A nanobody against a Maricaulaceae pyrophosphokinase

The target was 2-amino-4-hydroxy-6-hydroxymethyldihydropteridine pyrophosphokinase from Maricaulaceae: MSIYIAFGSNQALGNIQPAGLLCEAARTLNASGVALRARSSLWRSPAWPDPQDPAYVNAVARVETAKAPAELLDCLHAIEAQLGRARAHRNAPRTLDLDIIDFDGLLSDGMPGPVLPHPRASQRAFVLLPLREIAPDWIHPATGQGIDRLVGALAPGDVAATKIIGPFGETR

The starting binder was a nanobody of 115 residues: EVQLVESGGGLVQTGDSLRLSCAASGSISEFRAVAWFRQAPGKQRELVARVLIGGDPKYADFAKVRFTISRDTAKQTVYLQMSSLRPEDTAVYYCAVLLGSDRYWGQGTQVTVSS

The site was built largely from target loops. Target Trp48 and Pro49 lay against the binder's Ala33, Ala35, Phe37, Ala96, Leu98, Arg103 and Trp105. Around this patch, CDR2 paired with target Asp50 and Asp53, CDR1 reached target Tyr56 and Asp97, and CDR3 met target Arg120 and Arg124. Numbering runs sequentially along each chain, without an antibody scheme. All structures and outcomes here were computed, and none was tested experimentally. Each variant was made from the best design so far, the baseline, and compared with it.

The first variant was Ser29Tyr/Leu98Lys. Ser29 in CDR1 had no stable contact, and Leu98 in CDR3 rested on target Trp48. The predicted interaction was neither stronger nor weaker, so the baseline stayed. Tyr29 found no partner, while Lys98 kept the tryptophan contact, probably through its aliphatic stem, and hydrogen-bonded to target Tyr56. Binder Phe37 lost Trp48, which may have offset any gain.

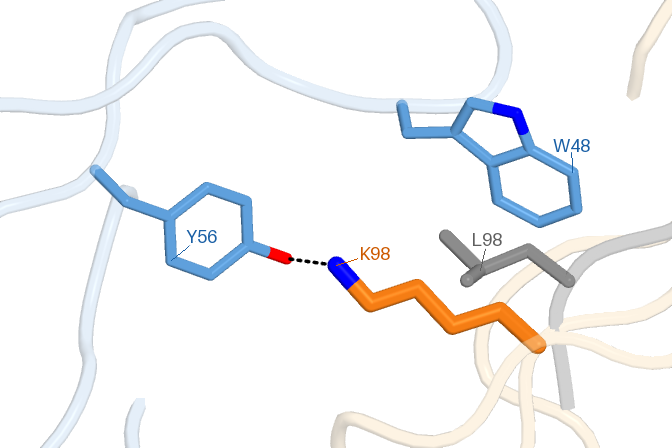
Leu98Lys beside target Trp48 and Tyr56, with the old side chain gray, the new one orange and target residues blue. Throughout, dashed lines are the polar contacts of just the one model drawn; only those that persist from model to model count as bonds in the text.

Gly54Asn changed a CDR2 residue that only grazed target Asn91. The variant was expected to bind about as strongly as the baseline and was not kept. Asn54 lay against Asn91 and hydrogen-bonded to its backbone, but such a bond on a loop may do little more than replace one to water.

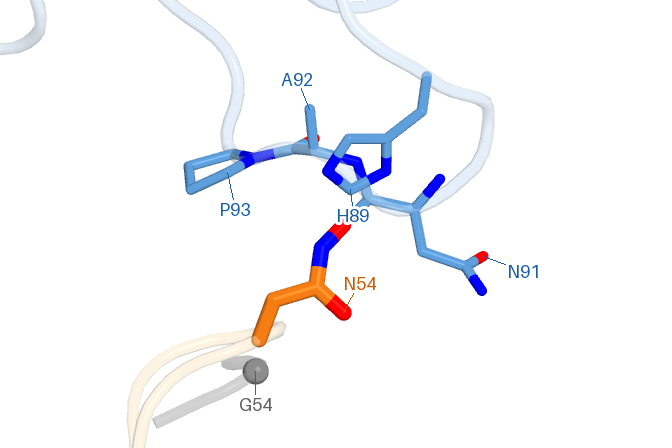
Gly54Asn with target His89, Asn91, Ala92 and Pro93.

Ser101Phe replaced a CDR3 serine whose backbone hydrogen-bonded to target Arg124. The swap improved predicted binding and became the baseline. Phe101 settled against target Tyr56, Asp97 and Phe126, and binder Gly54 gained a backbone hydrogen bond to target Asn91. The ring probably filled a partly aromatic recess that serine had left empty.

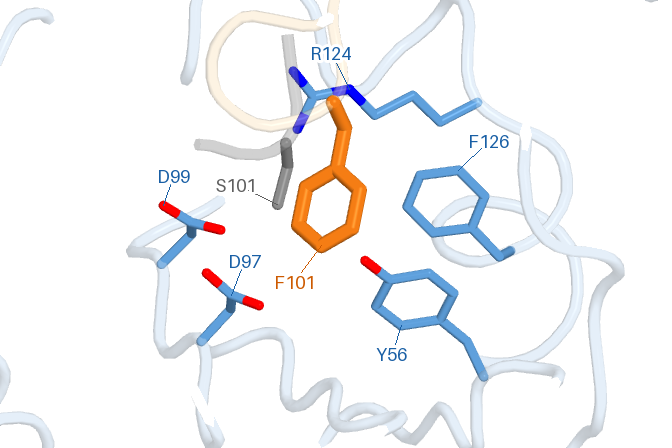
Ser101Phe with target Tyr56, Asp97, Asp99, Arg124 and Phe126.

Next came Leu52Ser/Gly54Ser/Val97Phe/Arg103Glu. In CDR2, Leu52 brushed target Asp53 and Gly54 held its bond to target Asn91; in CDR3, Val97 grazed target Trp48 and Arg103 lay on it. Modelled binding was much weaker, and the variant was dropped. Ser54 hydrogen-bonded to target Gln11 and Glu103 to Trp48, but Ser52 had no partner and Phe97 added little. Binder Ala33, Ile53 and Lys58 all lost contacts, suggesting a poorer overall fit that could not be assigned to one swap.

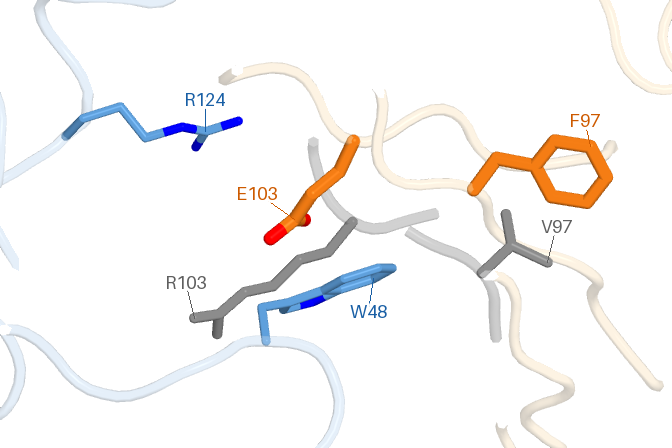
Arg103Glu and Val97Phe with target Trp48 and Arg124.

Arg50Lys/Lys58Arg exchanged basic residues in CDR2. Arg50 had covered target Pro49 and paired with target Asp53, while Lys58 bound target Asp50 and Gln52. Relative to the baseline, the predicted interaction was far weaker, and the pair was discarded. Lys50 formed salt bridges to both aspartates but left Pro49, and Arg58 held nothing steadily. Keeping the charges was apparently not enough, so side-chain shape and reach probably mattered.

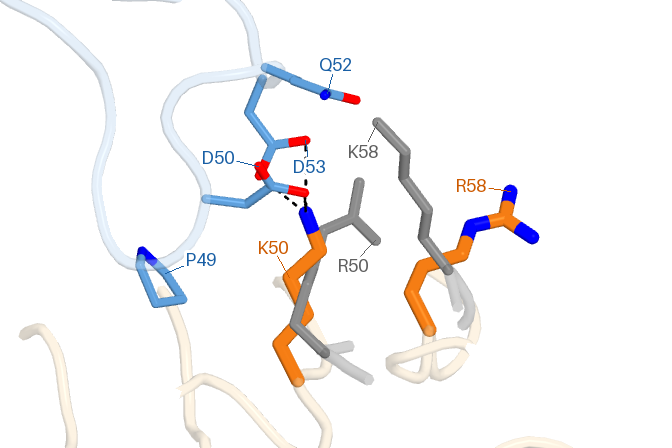
Arg50Lys and Lys58Arg with target Pro49, Asp50, Gln52 and Asp53.

Arg103Glu was then tried alone, on the arginine lying against target Trp48. This binder was predicted to bind less strongly and was set aside. Glu103 still touched the tryptophan, but binder Phe101 lost target Tyr56 and binder Asp102 lost its salt bridge to target Arg124. Despite new bonds from CDR1, the charge reversal seemed to unsettle this particular version of CDR3.

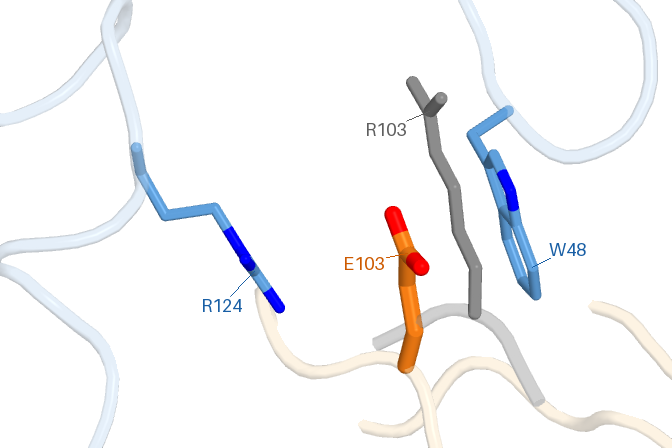
Arg103Glu with target Trp48 and Arg124.

Arg32Pro/Ala35Leu/Gly54Ala/Ala96Ser followed. Arg32 in CDR1 paired with target Asp97 and sat near target Arg94, Gly54 bonded to target Asn91, and Ala35 and Ala96 touched target Pro49 and Trp48 respectively. The swaps severely impaired predicted binding and were rejected. The variant could not be placed reliably on the target, so there were no contacts to read. Proline cannot form a salt bridge and leucine may have crowded Pro49, but neither was tested separately.

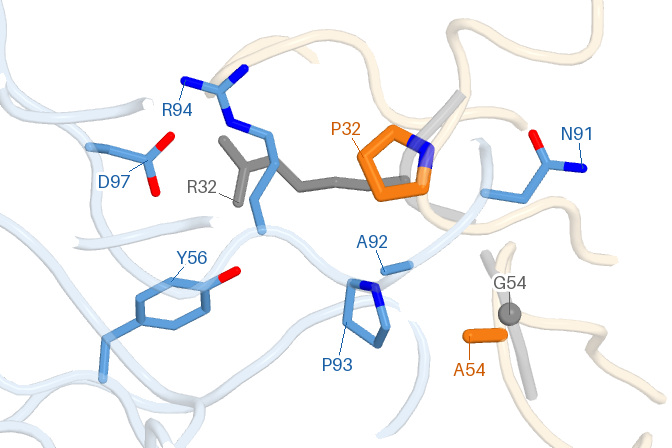
Arg32Pro and Gly54Ala laid onto the earlier design's pose, with target Tyr56, Asn91, Pro93, Arg94 and Asp97.

Leu98Tyr put an aromatic ring where leucine rested on target Trp48. Computed binding was far weaker, and the leucine stayed. Again no trustworthy binding mode emerged. Since flexible lysine had been tolerated here, the likeliest explanation was that a broad, rigid ring did not fit beside the tryptophan.

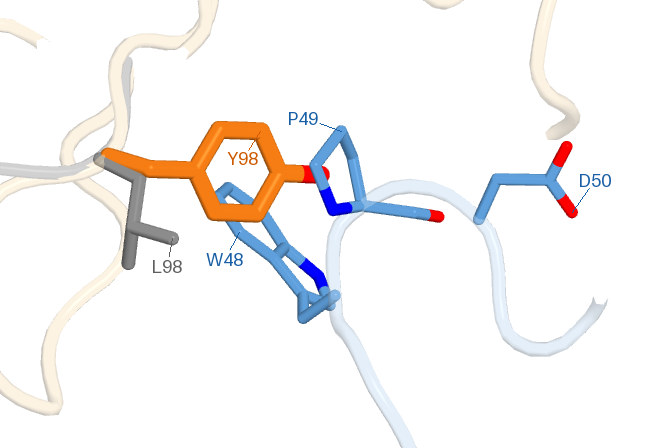
Leu98Tyr laid onto the earlier design's pose, with target Trp48, Pro49 and Asp50.

Ile53Asp/Gly100Arg changed a CDR2 isoleucine lying on target Asn91 and a CDR3 glycine with no lasting contact. The pair made the predicted interaction stronger and became the baseline. Binder Asp53 lay against target Arg94 and hydrogen-bonded to its backbone. Arg100 reached target His77, Asp97 and Asp99 and formed a salt bridge with target Glu80, while binder Phe101 left target Tyr56 and reached target Ala6. Each new charge suited its surroundings, so either or both could have helped.

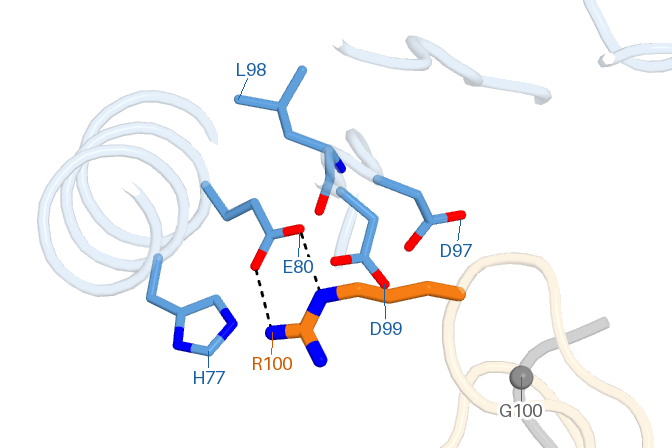
Gly100Arg with target His77, Glu80, Asp97, Leu98 and Asp99.

Phe101Leu/Arg103Pro altered CDR3 again. Phe101 by now sat against target Ala6 to Gly8, Asp97 to Asp99 and Phe126, and Arg103 touched target Trp48 and the like-charged target Arg124. The variant was expected to bind much less strongly and was dropped. Pro103 kept both neighbours, but Leu101 touched only target Tyr56, Asp97 and Phe126, and binder Arg100 lost much of its packing. Leucine may have underfilled the pocket, or proline may have distorted the loop.

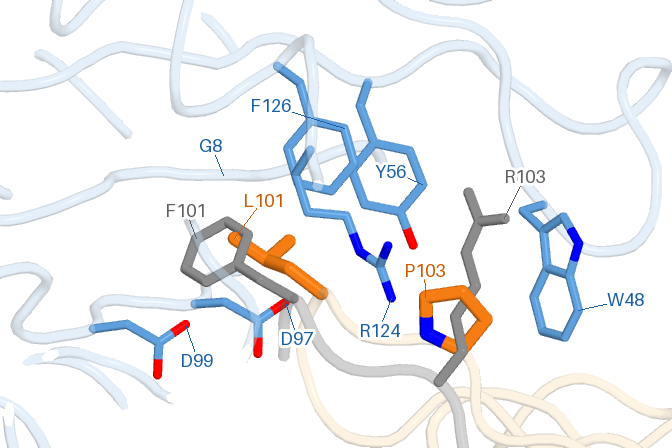
Phe101Leu and Arg103Pro with target Gly8, Trp48, Tyr56, Asp97, Asp99, Arg124 and Phe126.

Asp53Ile/Arg103His replaced the aspartate bonded to the backbone of target Arg94 and the arginine touching target Trp48 and Arg124. Together they impaired modelled binding, and neither was kept. Ile53 merely skimmed the loop around Arg94, and His103 retained only Trp48. Binder Ser29 also lost its backbone bond to Arg94. A looser hold on that loop was a plausible cause, though the histidine could have contributed.

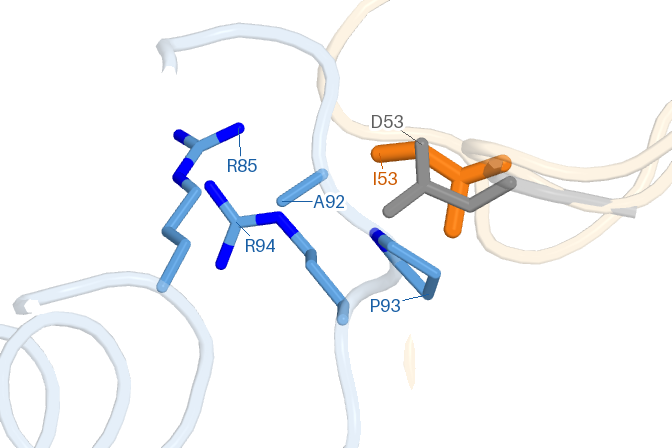
Asp53Ile with target Arg85, Ala92, Pro93 and Arg94.

Ser29Phe changed the CDR1 serine whose backbone bonded to target Arg94. Predicted binding was about the same, and the baseline stood. Phe29, like the earlier tyrosine, found nothing to rest on. The backbone bond disappeared at no evident cost, suggesting that this position was peripheral.

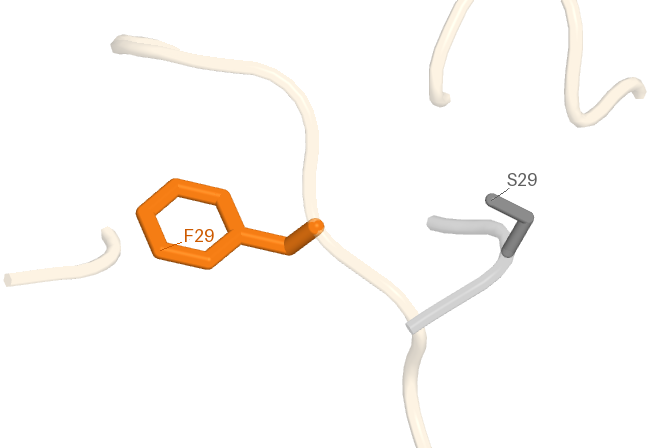
Ser29Phe, with the old binder laid onto the new pose and no target residue near enough to draw.

Arg50Asn/Asp102Lys removed the arginine on target Pro49 and Asp53, along with a CDR3 aspartate that bonded to target His118 and Arg120 but sat near target Asp99. The predicted interaction was neither stronger nor weaker, and the pair was not adopted. The nanobody docked differently, however, with Asn50 on target Leu106 and Leu107 and Lys102 unengaged. The tie therefore did not show that the old residues were dispensable in the original pose.

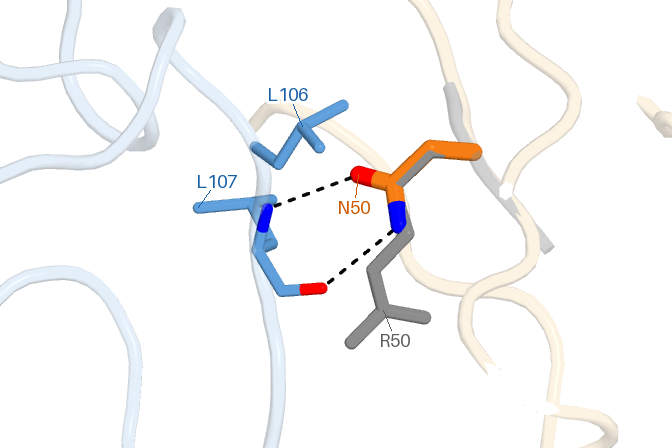
Arg50Asn with target Leu106 and Leu107, the old binder laid onto the new pose.

Glu30Ser/Gly54Leu/Leu98Gly/Arg103Glu touched all three CDRs. Glu30 grazed target Arg94, Gly54 grazed target Asn91 and Pro93, Leu98 lay on target Trp48, and Arg103 met Trp48 and target Arg124. This variant was predicted to bind more strongly and became the baseline. Ser30 was free, Leu54 rested on Asn91, and Gly98 nearly gave up Trp48, which binder Ala33 now reached. Binder Arg100 shifted toward target Ser45. Glu103 turned a repulsion with Arg124 into a salt bridge, which it had not formed when it weakened an earlier baseline. Glycine may have let CDR3 resettle to allow this, but the credit belonged to the set.

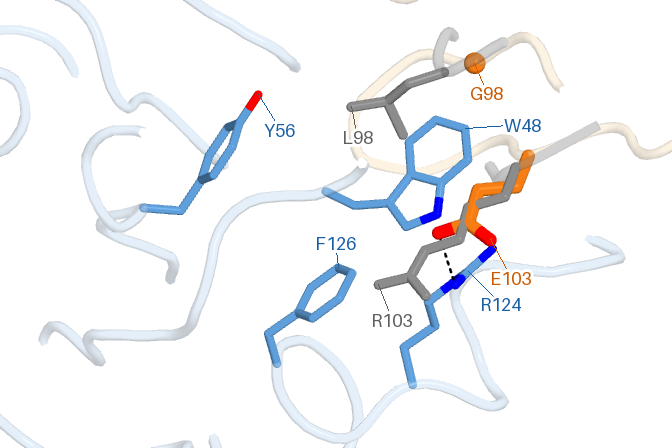
Arg103Glu and Leu98Gly with target Trp48, Tyr56, Arg124 and Phe126.

Asp53Glu/Phe101Gly lengthened the aspartate at target Pro93 and Arg94 and removed the ring enclosed by target Ala6, Phe7, Asp97 to Asp99, Ala121, Phe126 and Val127. The pair greatly impaired predicted binding and was discarded. Glu53 formed a salt bridge with Arg94, but the pose shifted and Gly101 only brushed target Gln123 and Asp158. The emptied pocket was the more likely cause, although the swaps were not separated.

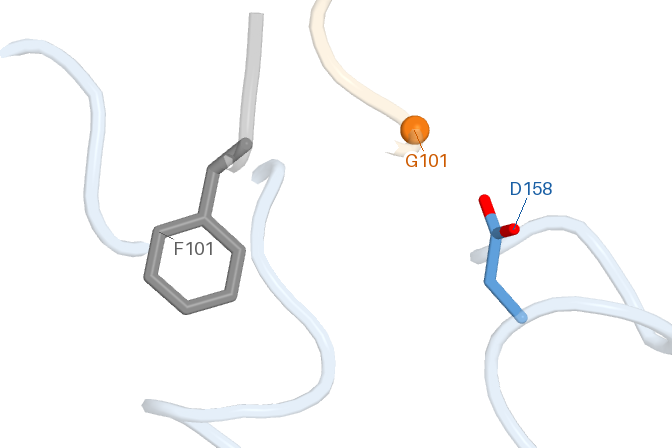
Phe101Gly with target Asp158, the old binder laid onto the new pose.

Phe101Met changed that same enclosed ring alone. Modelled binding was much weaker, so phenylalanine stayed. Met101 still touched target Asp99, Ala121, Phe126 and Val127 and gained target His118 and a backbone bond to target Arg124, but it no longer packed against target Ala6, Phe7, Asp97 or Leu98. Hydrophobicity alone seemed insufficient; the pocket apparently needed the breadth and rigidity of a ring.

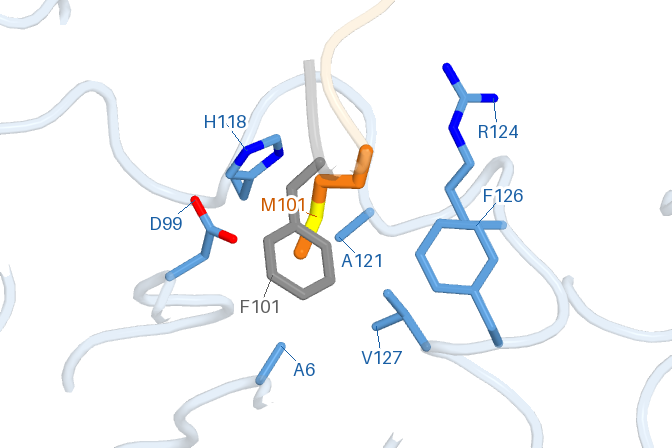
Phe101Met with target Ala6, Asp99, His118, Ala121, Arg124, Phe126 and Val127.

Asp53Ile, now by itself, replaced the aspartate that lay on target Pro93 and bonded to the backbone of target Arg94. It made the predicted interaction weaker and was rejected. Ile53 held no stable contact, and new bonds from binder Arg32 did not compensate. This isolated a contribution from the aspartate, probably because it could accept a hydrogen bond from a basic loop where isoleucine could not.

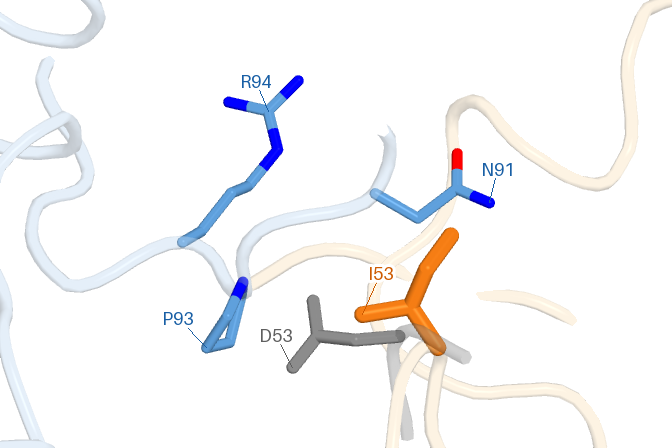
Asp53Ile with target Asn91, Pro93 and Arg94.

Asp102Glu lengthened the CDR3 acid that paired with target Arg120 and sat near target Asp99. The variant was expected to bind about as strongly, and the baseline was retained. Glu102 remained near Asp99 and lost the salt bridge, and binder Glu1 and Tyr104 also lost their bonds to Arg120. New backbone bonds from binder Phe101 to target His118 and from binder Glu103 to Arg120 may have balanced those losses.

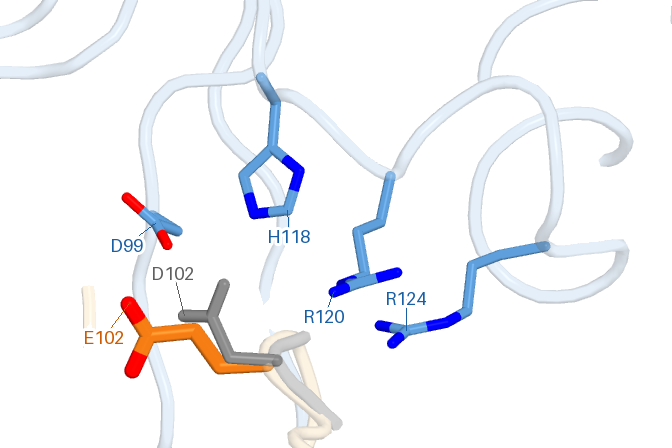
Asp102Glu with target Asp99, His118, Arg120 and Arg124.

The best design carried Glu30Ser/Ile53Asp/Gly54Leu/Leu98Gly/Gly100Arg/Ser101Phe/Arg103Glu. It was predicted to bind far better than the starting nanobody, with a confidently modelled interface.

Its sequence was: EVQLVESGGGLVQTGDSLRLSCAASGSISSFRAVAWFRQAPGKQRELVARVLDLGDPKYADFAKVRFTISRDTAKQTVYLQMSSLRPEDTAVYYCAVGLRFDEYWGQGTQVTVSS

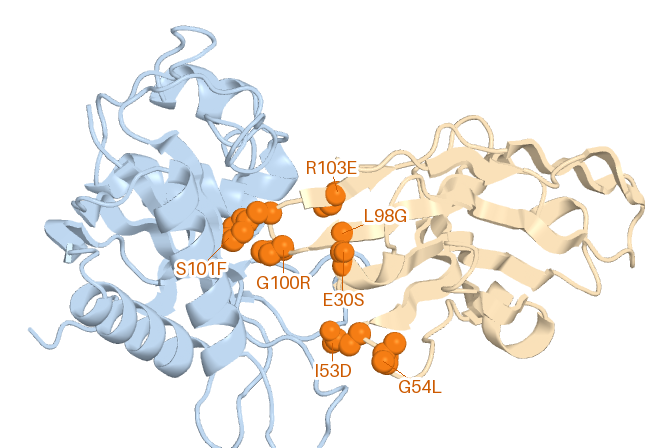
The whole final complex, with the target pale blue, the binder pale orange and side chains that differ from the start as orange spheres.

The predictions favored, most clearly, phenylalanine at binder position 101, filling the pocket between the target's strands and its Phe126 and Val127. Serine and methionine did worse there, as did variants carrying leucine or glycine. They also favored a close fit around target Trp48 and Pro49, supplied throughout by binder Phe37 and Trp105 and the small alanines at 33, 35 and 96. Position 98, at the edge of that patch, accommodated leucine, lysine or glycine, but not tyrosine.

Around this core, the favored binder offered Asp53 to the backbone of target Arg94, and Arg50 and Lys58 to target Asp53 and Asp50. Its Arg32 hydrogen-bonded to target Asn10 and Tyr56, and its Arg100, never tested alone, to target Ser45 and Asn58. An acid at binder position 102, aspartate or glutamate, sat by target Arg120, while binder Glu103 paired with target Arg124 but was favored only alongside other swaps. The predictions argued against exchanging the basic residues at 50 and 58, restoring isoleucine at 53 or giving up the ring at 101, and showed nothing to gain from an aromatic residue at 29.